Side-chain substitutions in a minibinder directed at a GlcG/HbpS family protein

The site on this target, a GlcG/HbpS family heme-binding protein from Chelativorans, posed a problem of mixed chemistry. Nonpolar side chains lay among charged ones and beside a loop with exposed backbone groups, so a binder had to cover hydrophobic surface without leaving polar atoms unpartnered. Nothing was tested at the bench, and all structures and changes in affinity described here were computed.

Target sequence: MSTATQPGYGASLSLADARRIADAASQTALAKSIPSVIAVVDAGGHLVLLERLDDTQFGSIRVAEAKARSAVAFKRPTKVFEESLAHTPRILALAEAMPVDGGFPLIVGGEIVGGIGAAGATPDEDAEVALSGVNALTSAAAGKD

Starting binder, 63 residues: MAKEAFKKGSPAYKYFVELIKLAAKKLGDPDLVEDAEEFLEENKDNPDVYLYVLIQVRRALFQ

Modelled complex:
């Protein structure tokens, strides 16, 4: 792994990978009764898969996708922007940056292959849902648990 | 949103209102600022509402 603070962009994840990742996130959301929209984007930030769990508010669709895209565009979880917002309000004008937890880059072999975002609940719940998808990717890459 | 960072009156909230004012001017909608602030207040515990408004404001400004 490079000593650089940020990974490079790699080959985009497949639809099959996106389905597995989204399924892990939705299973967590269903098990915990968390309303969710889950979005998975490729390494270029383009939408691969979006799932809105039943009865989740439609307003969260664009939010989930935007969180996933933000994570890829800036190579960092959306929570980083959330934490910076108090002292750097100008982040609001940075069109791709989503300043609320729930978006994560998807990393394989030290390279970004896509991103995941979740919305529909509290930021902590959104992050938990999305992180379950991140963990599914890591488990597949390292072998099964 | 984040508790203190995005509360009404915070630097982030004030900046957000300035972006909304610019969008209102561009759209020719003088009531937009008041309507948006009222909507945000009614939904202050729903961060997706704030983010949805932010996305729409950015689209109006930056297309």
């Amino acid at each position: 792994m490079s000593t650089a603070t940020q990974p490079g962009y790699g080959a985009s994840l497949s639809l099959a990978d996106a389905r597995r990742i989204a399924d892990a996130a939705s299973q967590t959301a269903l098990a915990k009764s968390i309303p969710s929209v889950i979005a998975v984007v490729d390494a270029g930030g383009h939408l691969v898969l979006l799932e809105r769990l039943d009865d989740t508010q439609f307003g969260s669709i664009r939010v989930a996708e935007a969180k996933a895209r933000s994570a890829v565009a800036f190579k960092r979880p959306t929570k980083v922007f959330e934490e910076s917002l108090a002292h750097t309000p100008r982040i609001l004008a940075l069109a791709e940056a989503m300043p609320v937890d729930g978006g994560f880059p998807l990393i394989v072999g030290g390279e970004i292959v896509g991103g995941i975002g979740a919305a529909g609940a509290t930021p902590d719940e959104d992050a938990e849902v999305a992180l379950s998808g991140v963990n599914a990717l890591t488990s597949a890459a390292a072998g099964k648990d | 949103m984040a508790k203190e960072a995005f509360k009404k009156g915070s630097p982030a909230y004030k900046y957000f209102v300035e972006l909304i004012k610019l969008a209102a001017k561009k759209l020719g909608d003088p009531d937009l600022v008041e309507d948006a602030e009222e909507f945000l207040e009614e939904n202050k515990d729903n961060p997706d509402v704030y983010l949805y408004v932010l996305i729409q404001v950015r689209r109006a400004l930056f297309q």

The binder's first two helices initially lay against the target's E82, L85 and P89 to A93. Its fourth helix ran from the target's Q57 to V63 across to the loop at L94 to V100. Each mutant was built from the incumbent, the best design so far, and compared with it.

The first mutant combined A12L with F62W, and predicted affinity decreased sharply. Where A12 had touched the target's L85, leucine also reached P89 and L92, but the binder's A5 lost its contact with L85. W62 met the target's A95 instead of A93. The leucine may have wedged the surfaces apart, although its effect was not separable from that of the tryptophan.

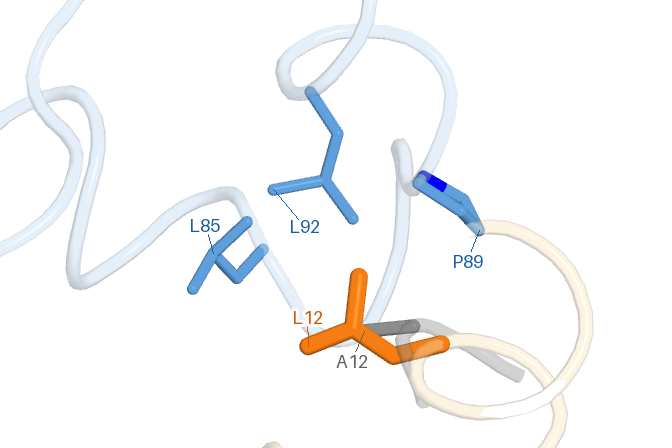
A12L beside target L85, P89 and L92, with the old side chain in gray, the new in orange and target residues in blue. Each close-up shows one of several predicted models, with close polar atoms joined by dashes; a bond that most other predictions lack is treated as absent in the text.

With A2F and F62Y, predicted affinity increased. Binder position 2 exchanged a contact with the target's E82 for one with nonpolar V100. Y62 lay against the target's A95 and hydrogen-bonded to the backbone of A93, which phenylalanine had only touched. Either gain could have offset the binder's R58 losing contact with A95. This mutant became the incumbent.

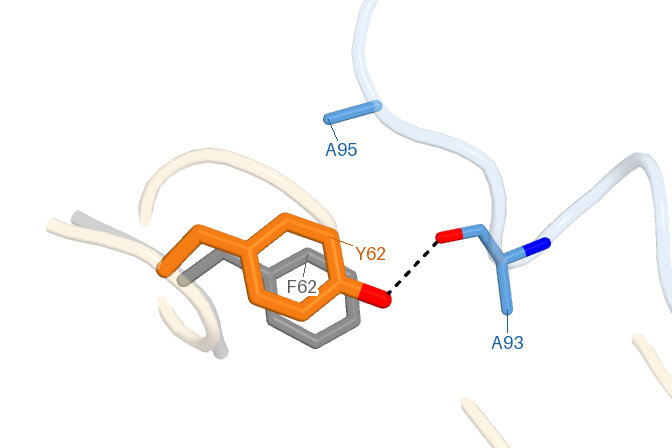
F62Y with target A93 and A95.

A large decrease in predicted affinity followed F2Y, A5L and L51H. Y2 added the target's E82 and P123 to its V100 contact, and L5 shifted from target L85 to A86. H51 remained among the target's V63, M98 and V100 but lost P99. Burying a polar imidazole in such nonpolar surroundings was one plausible cost.

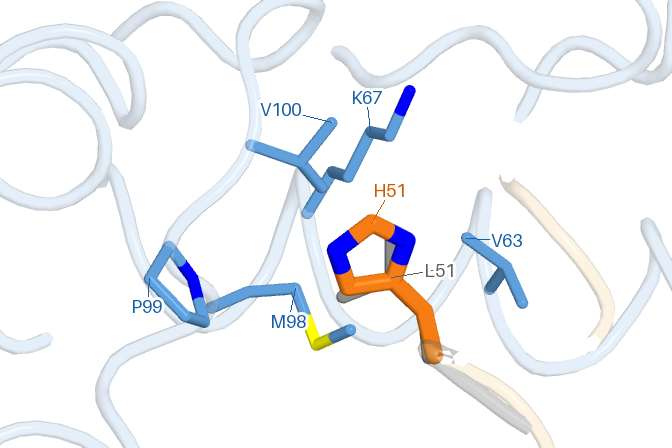
L51H amid target V63, K67, M98, P99 and V100.

The combination of M1S, D35R and L51A increased predicted affinity and was carried forward. S1 only grazed the target's E82, whereas methionine had touched E82 and E83, and binder position 35 made no lasting contact in either form. Of leucine's partners on the target, A51 retained just V63. Meanwhile the binder's F2 gained target E82, and R58 recovered A95. A smaller residue at 51 may have let the helix settle, but no mutant isolated it.

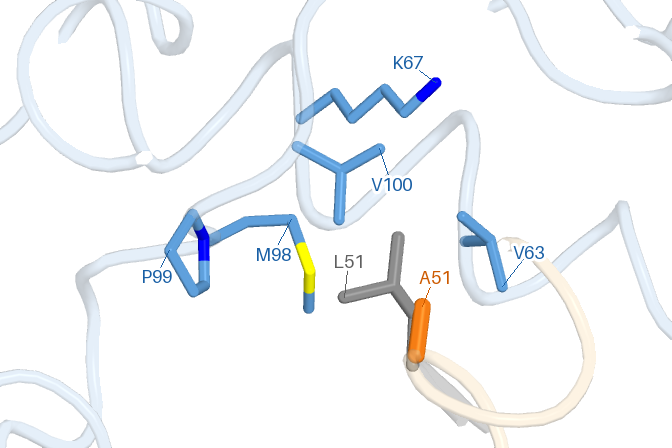
L51A near target V63, K67, M98, P99 and V100.

Predicted affinity decreased with L54M and Q56K. Methionine touched the target's L92 and P99 as leucine had, and lysine, like glutamine, only brushed target R62. The unchanged contacts did not explain the result, though a more flexible side chain or an added positive charge near arginine might have contributed.

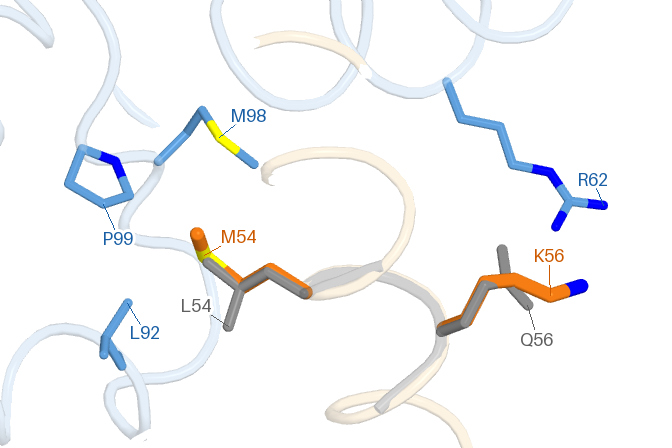
L54M and Q56K with target R62, L92, M98 and P99.

For A12L, N46S and R58E, predicted affinity decreased steeply. The complex could not be modelled reliably, so the new contacts were unknown. A12 and N46 had been marginal to the interface, but R58 had hydrogen-bonded to the target backbone at I91, L92, L94, A95 and A97. Glutamate cannot donate such bonds to carbonyls, making it a likely cause alongside the bulkier residue at 12.

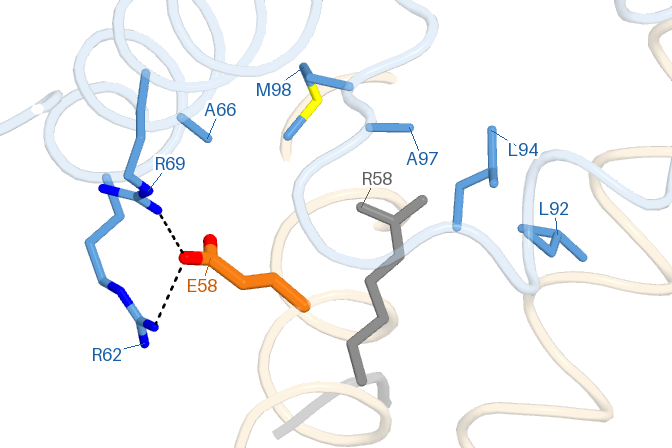
R58E among target R62, A66, R69, L92, L94, A97 and M98.

Pairing L19V with R58P greatly decreased predicted affinity. V19 no longer reached the target's L92 and A93, and proline, which also tends to disrupt helices, made none of the arginine's hydrogen bonds. The binder shifted, its Y15 leaving target P89 and R90 and its F6 leaving L92. A new salt bridge from binder D48 to target K67 evidently did not compensate.

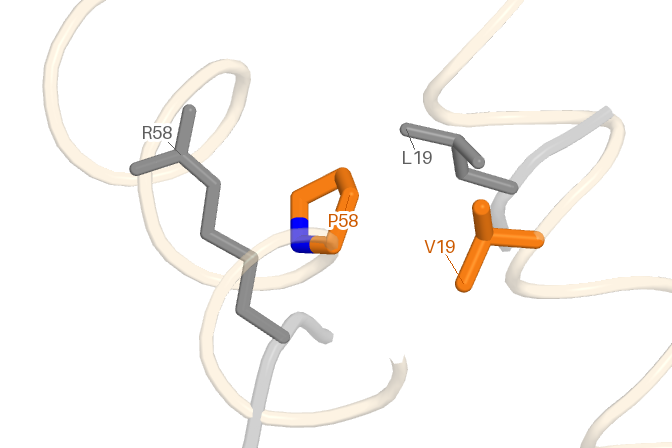
R58P and L19V with the old binder laid onto the new pose, where no target residue was close enough to draw.

Y52F and Y62L together decreased predicted affinity. Either ring at binder position 52 merely skimmed the target around G59 and V63. L62, however, lost both the hydrogen bond to target A93 and the contact with A95, which made it the likelier source of the decrease.

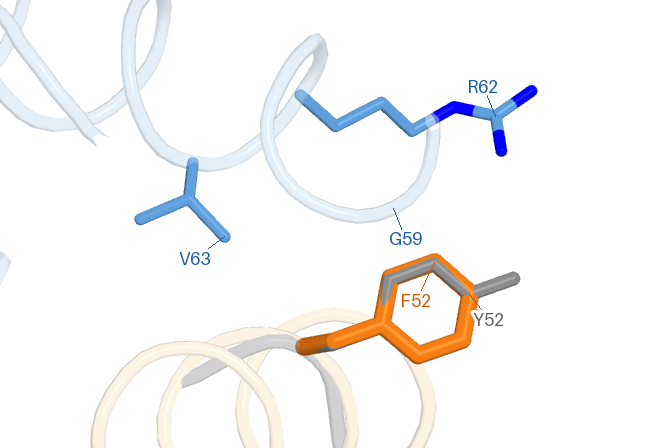
Y52F next to target G59, R62 and V63.

The mutant bearing F2Y and R58W showed decreased predicted affinity. Y2 kept a backbone hydrogen bond to the target's E82 but traded L85 and V100 for P123. W58 spread along the target loop from L94 to M98, yet hydrogen-bonded only to L92. Broad contact from an indole seemed a poor replacement for a guanidinium group able to satisfy several carbonyls at once.

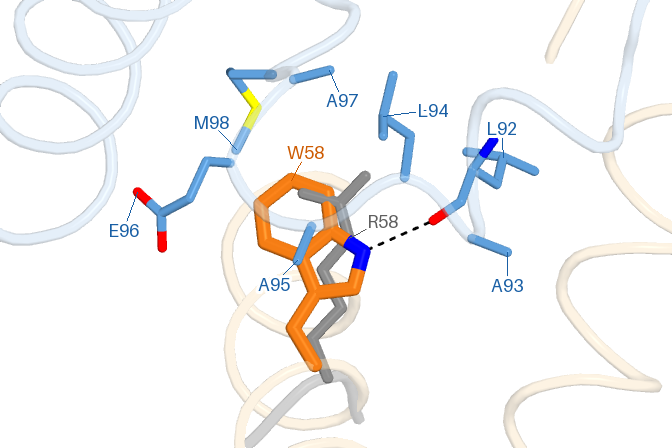
R58W along target L92 to M98.

When A12P and R59M were introduced, predicted affinity decreased. Proline pressed against the target's L85, A86 and P89, where alanine had made only glancing contact. Methionine removed the like-charge pairing between binder R59 and target R62. Any relief from that was apparently outweighed, perhaps by crowding or backbone strain at 12.

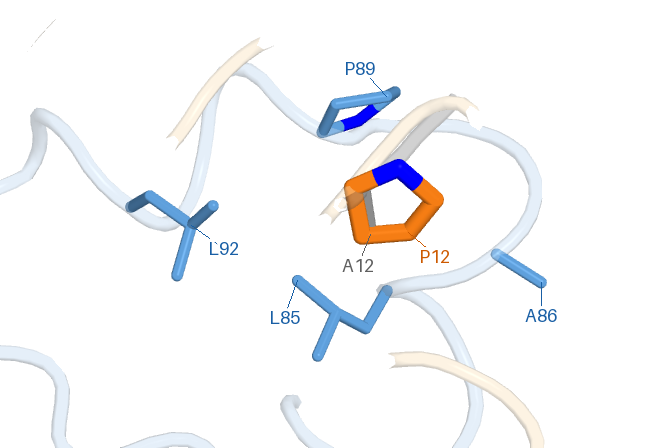
A12P facing target L85, A86, P89 and L92.

Y15K with L54A produced a large decrease in predicted affinity. K15 kept the target's P89 and L92 but lost R90 and A93, while A54 was too short to reach target L92 or P99. The binder's F6 also left L85 and L92, and its R58 lost the bond to I91. The hydrophobic cluster around target L92 appeared to have loosened.

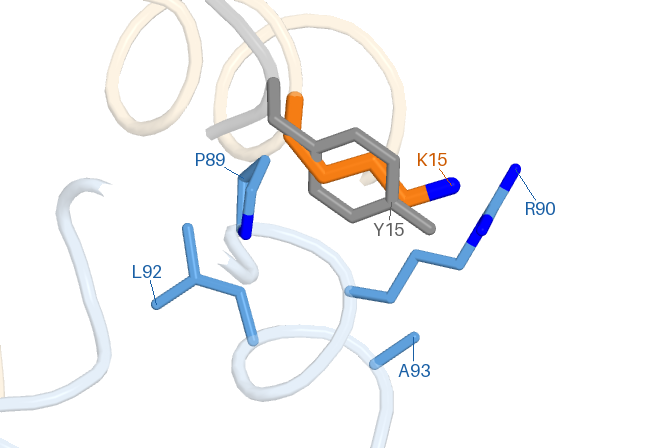
Y15K with target P89, R90, L92 and A93.

Predicted affinity also decreased for F2I and Y62F. I2 preserved the backbone bond to target E82 and the contact with V100, but no longer reached L85. F62 still touched target A95 but, lacking the hydroxyl, lost the bond to A93. This was consistent with a useful role for that hydroxyl, though position 2 could equally have been responsible.

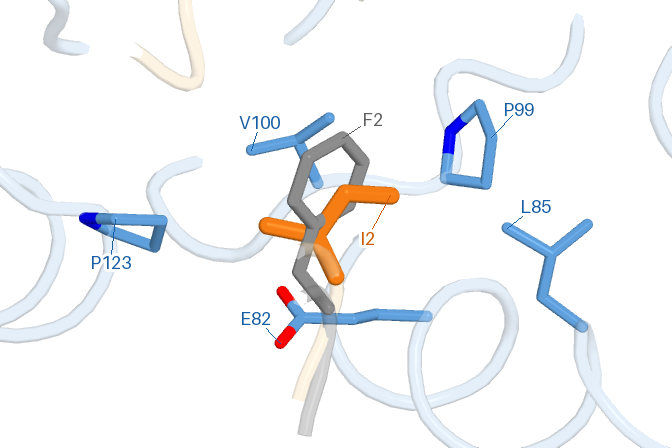
F2I among target E82, L85, P99, V100 and P123.

Substituting F2E, A5S and R59Y decreased predicted affinity. E2 gave up the phenylalanine's contacts with target E82, L85 and V100, and may have been repelled by E82. S5 still touched L85, now bringing a hydroxyl to a nonpolar surface. Y59 removed the charge near target R62 without finding a partner of its own.

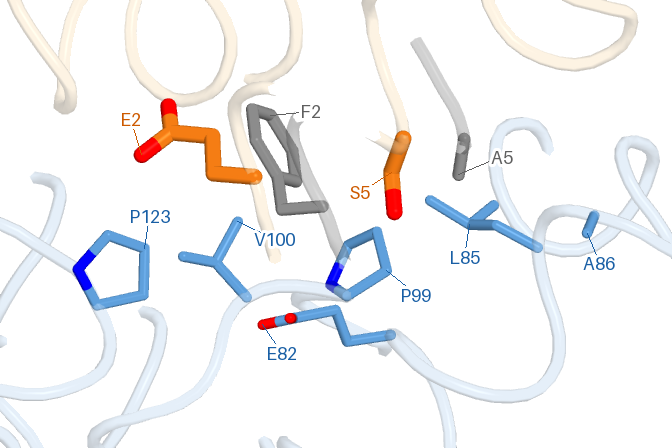
F2E and A5S near target E82, L85, A86, P99, V100 and P123.

Under S1A, P11I and A12Y, predicted affinity decreased markedly. Binder position 1 remained peripheral, and I11 lost proline's faint contact with target A86 and P89. Y12 lay against the target's L85, A86 and P89 and hydrogen-bonded to the backbone of A86 and H87. Despite such added contacts, every mutant that enlarged residue 12 had fared poorly, suggesting limited room there, although none changed it alone.

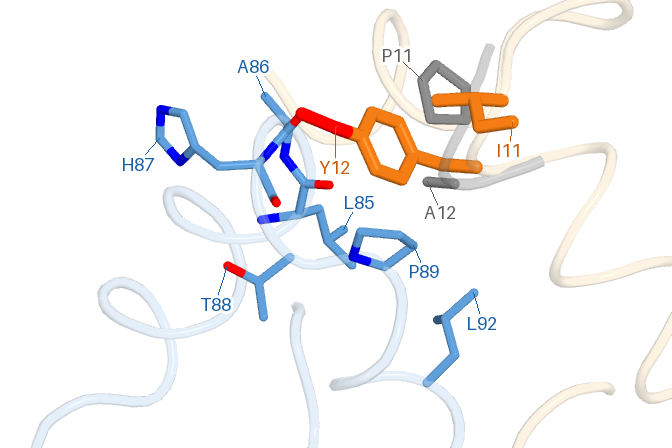
A12Y and P11I beside target L85 to P89 and L92.

F2K and R59D left predicted affinity essentially unchanged, and the incumbent was retained. K2 abandoned the phenylalanine's site and only approached target D124, while D59 turned the like-charge pairing with target R62 into a salt bridge. The binder's D48 lost its bond to target Q57, and P47 moved from P123 to A121. Gains and losses may have cancelled.

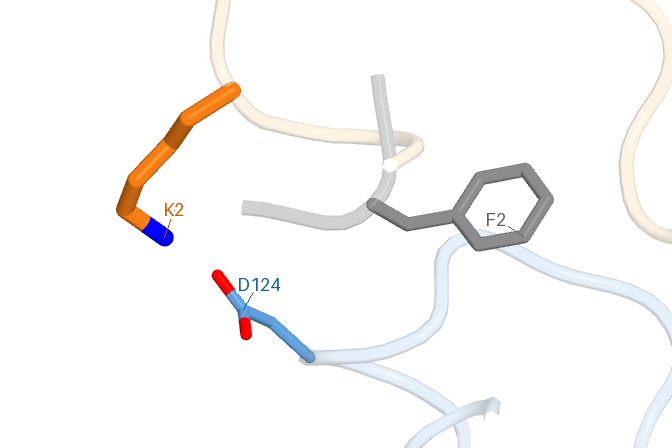
F2K near target D124, with the old binder laid onto the new pose.

A5I and F6M increased predicted affinity, giving a new incumbent. I5 added the target's A86 to alanine's contact with L85. M6 kept L85 but released target L92, which the binder's F16 now touched. The pair seemed to redistribute hydrophobic bulk favorably, and neither could be credited alone.

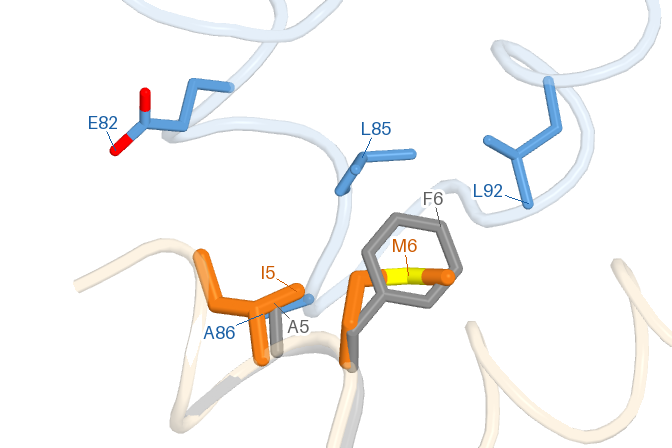
A5I and F6M with target E82, L85, A86 and L92.

No appreciable change in predicted affinity came from Y15E and E18R, which were not kept. E15 touched the target's P89, R90 and L92 as tyrosine had, and binder position 18 stayed clear of the target. An aromatic ring at 15 thus appeared dispensable, possibly because a carboxylate suited the nearby R90.

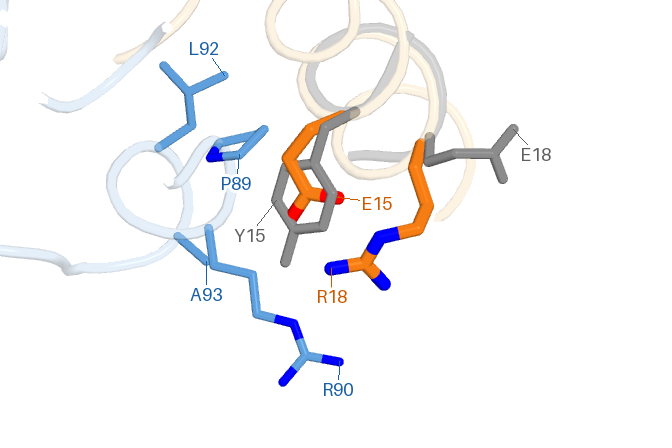
Y15E and E18R with target P89, R90, L92 and A93.

With Q56M and R59H, predicted affinity was about the same, and the incumbent stood. M56 rested against target R62, which glutamine had scarcely reached, and the binder's D48 gained contact with target V63. H59 removed the neighboring positive charge but made no stable contact. These small adjustments brought no evident net benefit.

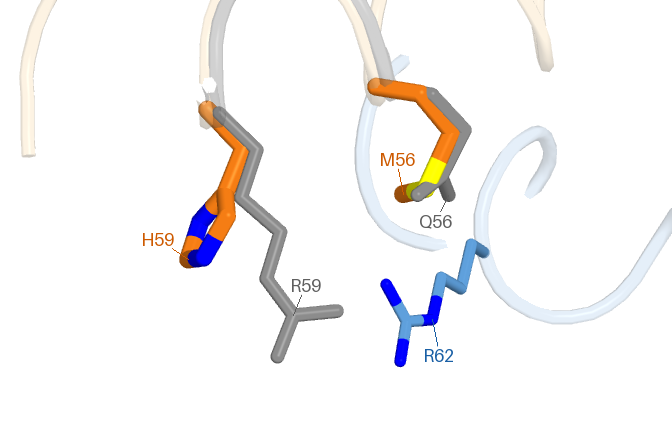
Q56M and R59H beside target R62.

The best design therefore carried M1S, A2F, A5I, F6M, D35R, L51A and F62Y. Its interface was modelled with confidence, and its predicted affinity was greatly increased over the start.

Final binder: SFKEIMKKGSPAYKYFVELIKLAAKKLGDPDLVERAEEFLEENKDNPDVYAYVLIQVRRALYQ

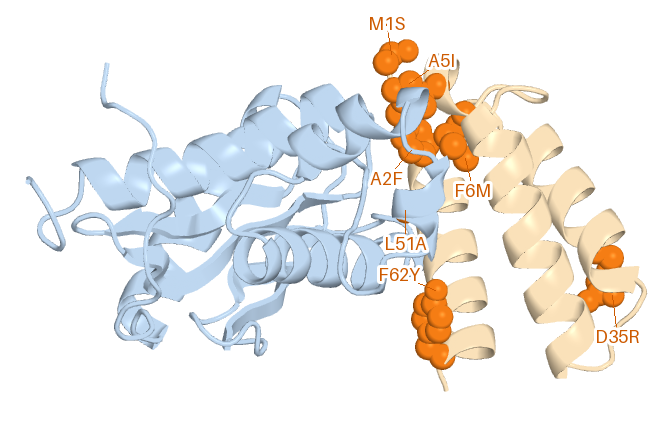
The final complex, with the target in pale blue, the binder in pale orange and side chains differing from the start as orange spheres.

Although substitutions were always tested in groups, the predictions favored a consistent arrangement. Arginine at binder position 58 supplied hydrogen bonds to the target backbone between I91 and A97, with tyrosine at 62 bonding to A93. Nonpolar F2, I5 and M6 covered the target's L85, while F16, L19 and L54 surrounded L92, joined by tyrosine or glutamate at 15. Near the target's V63 and M98, the predictions favored a small nonpolar residue at 51 beside I55. D48 bonded to the target's Q57, S60 and G120, although it and I55 were never varied. The predictions argued against replacing R58, enlarging A12, shortening L19 or L54, placing histidine at 51 or removing the hydroxyl at 62, and no mutant that relieved the like-charge pairing at 59 surpassed its incumbent.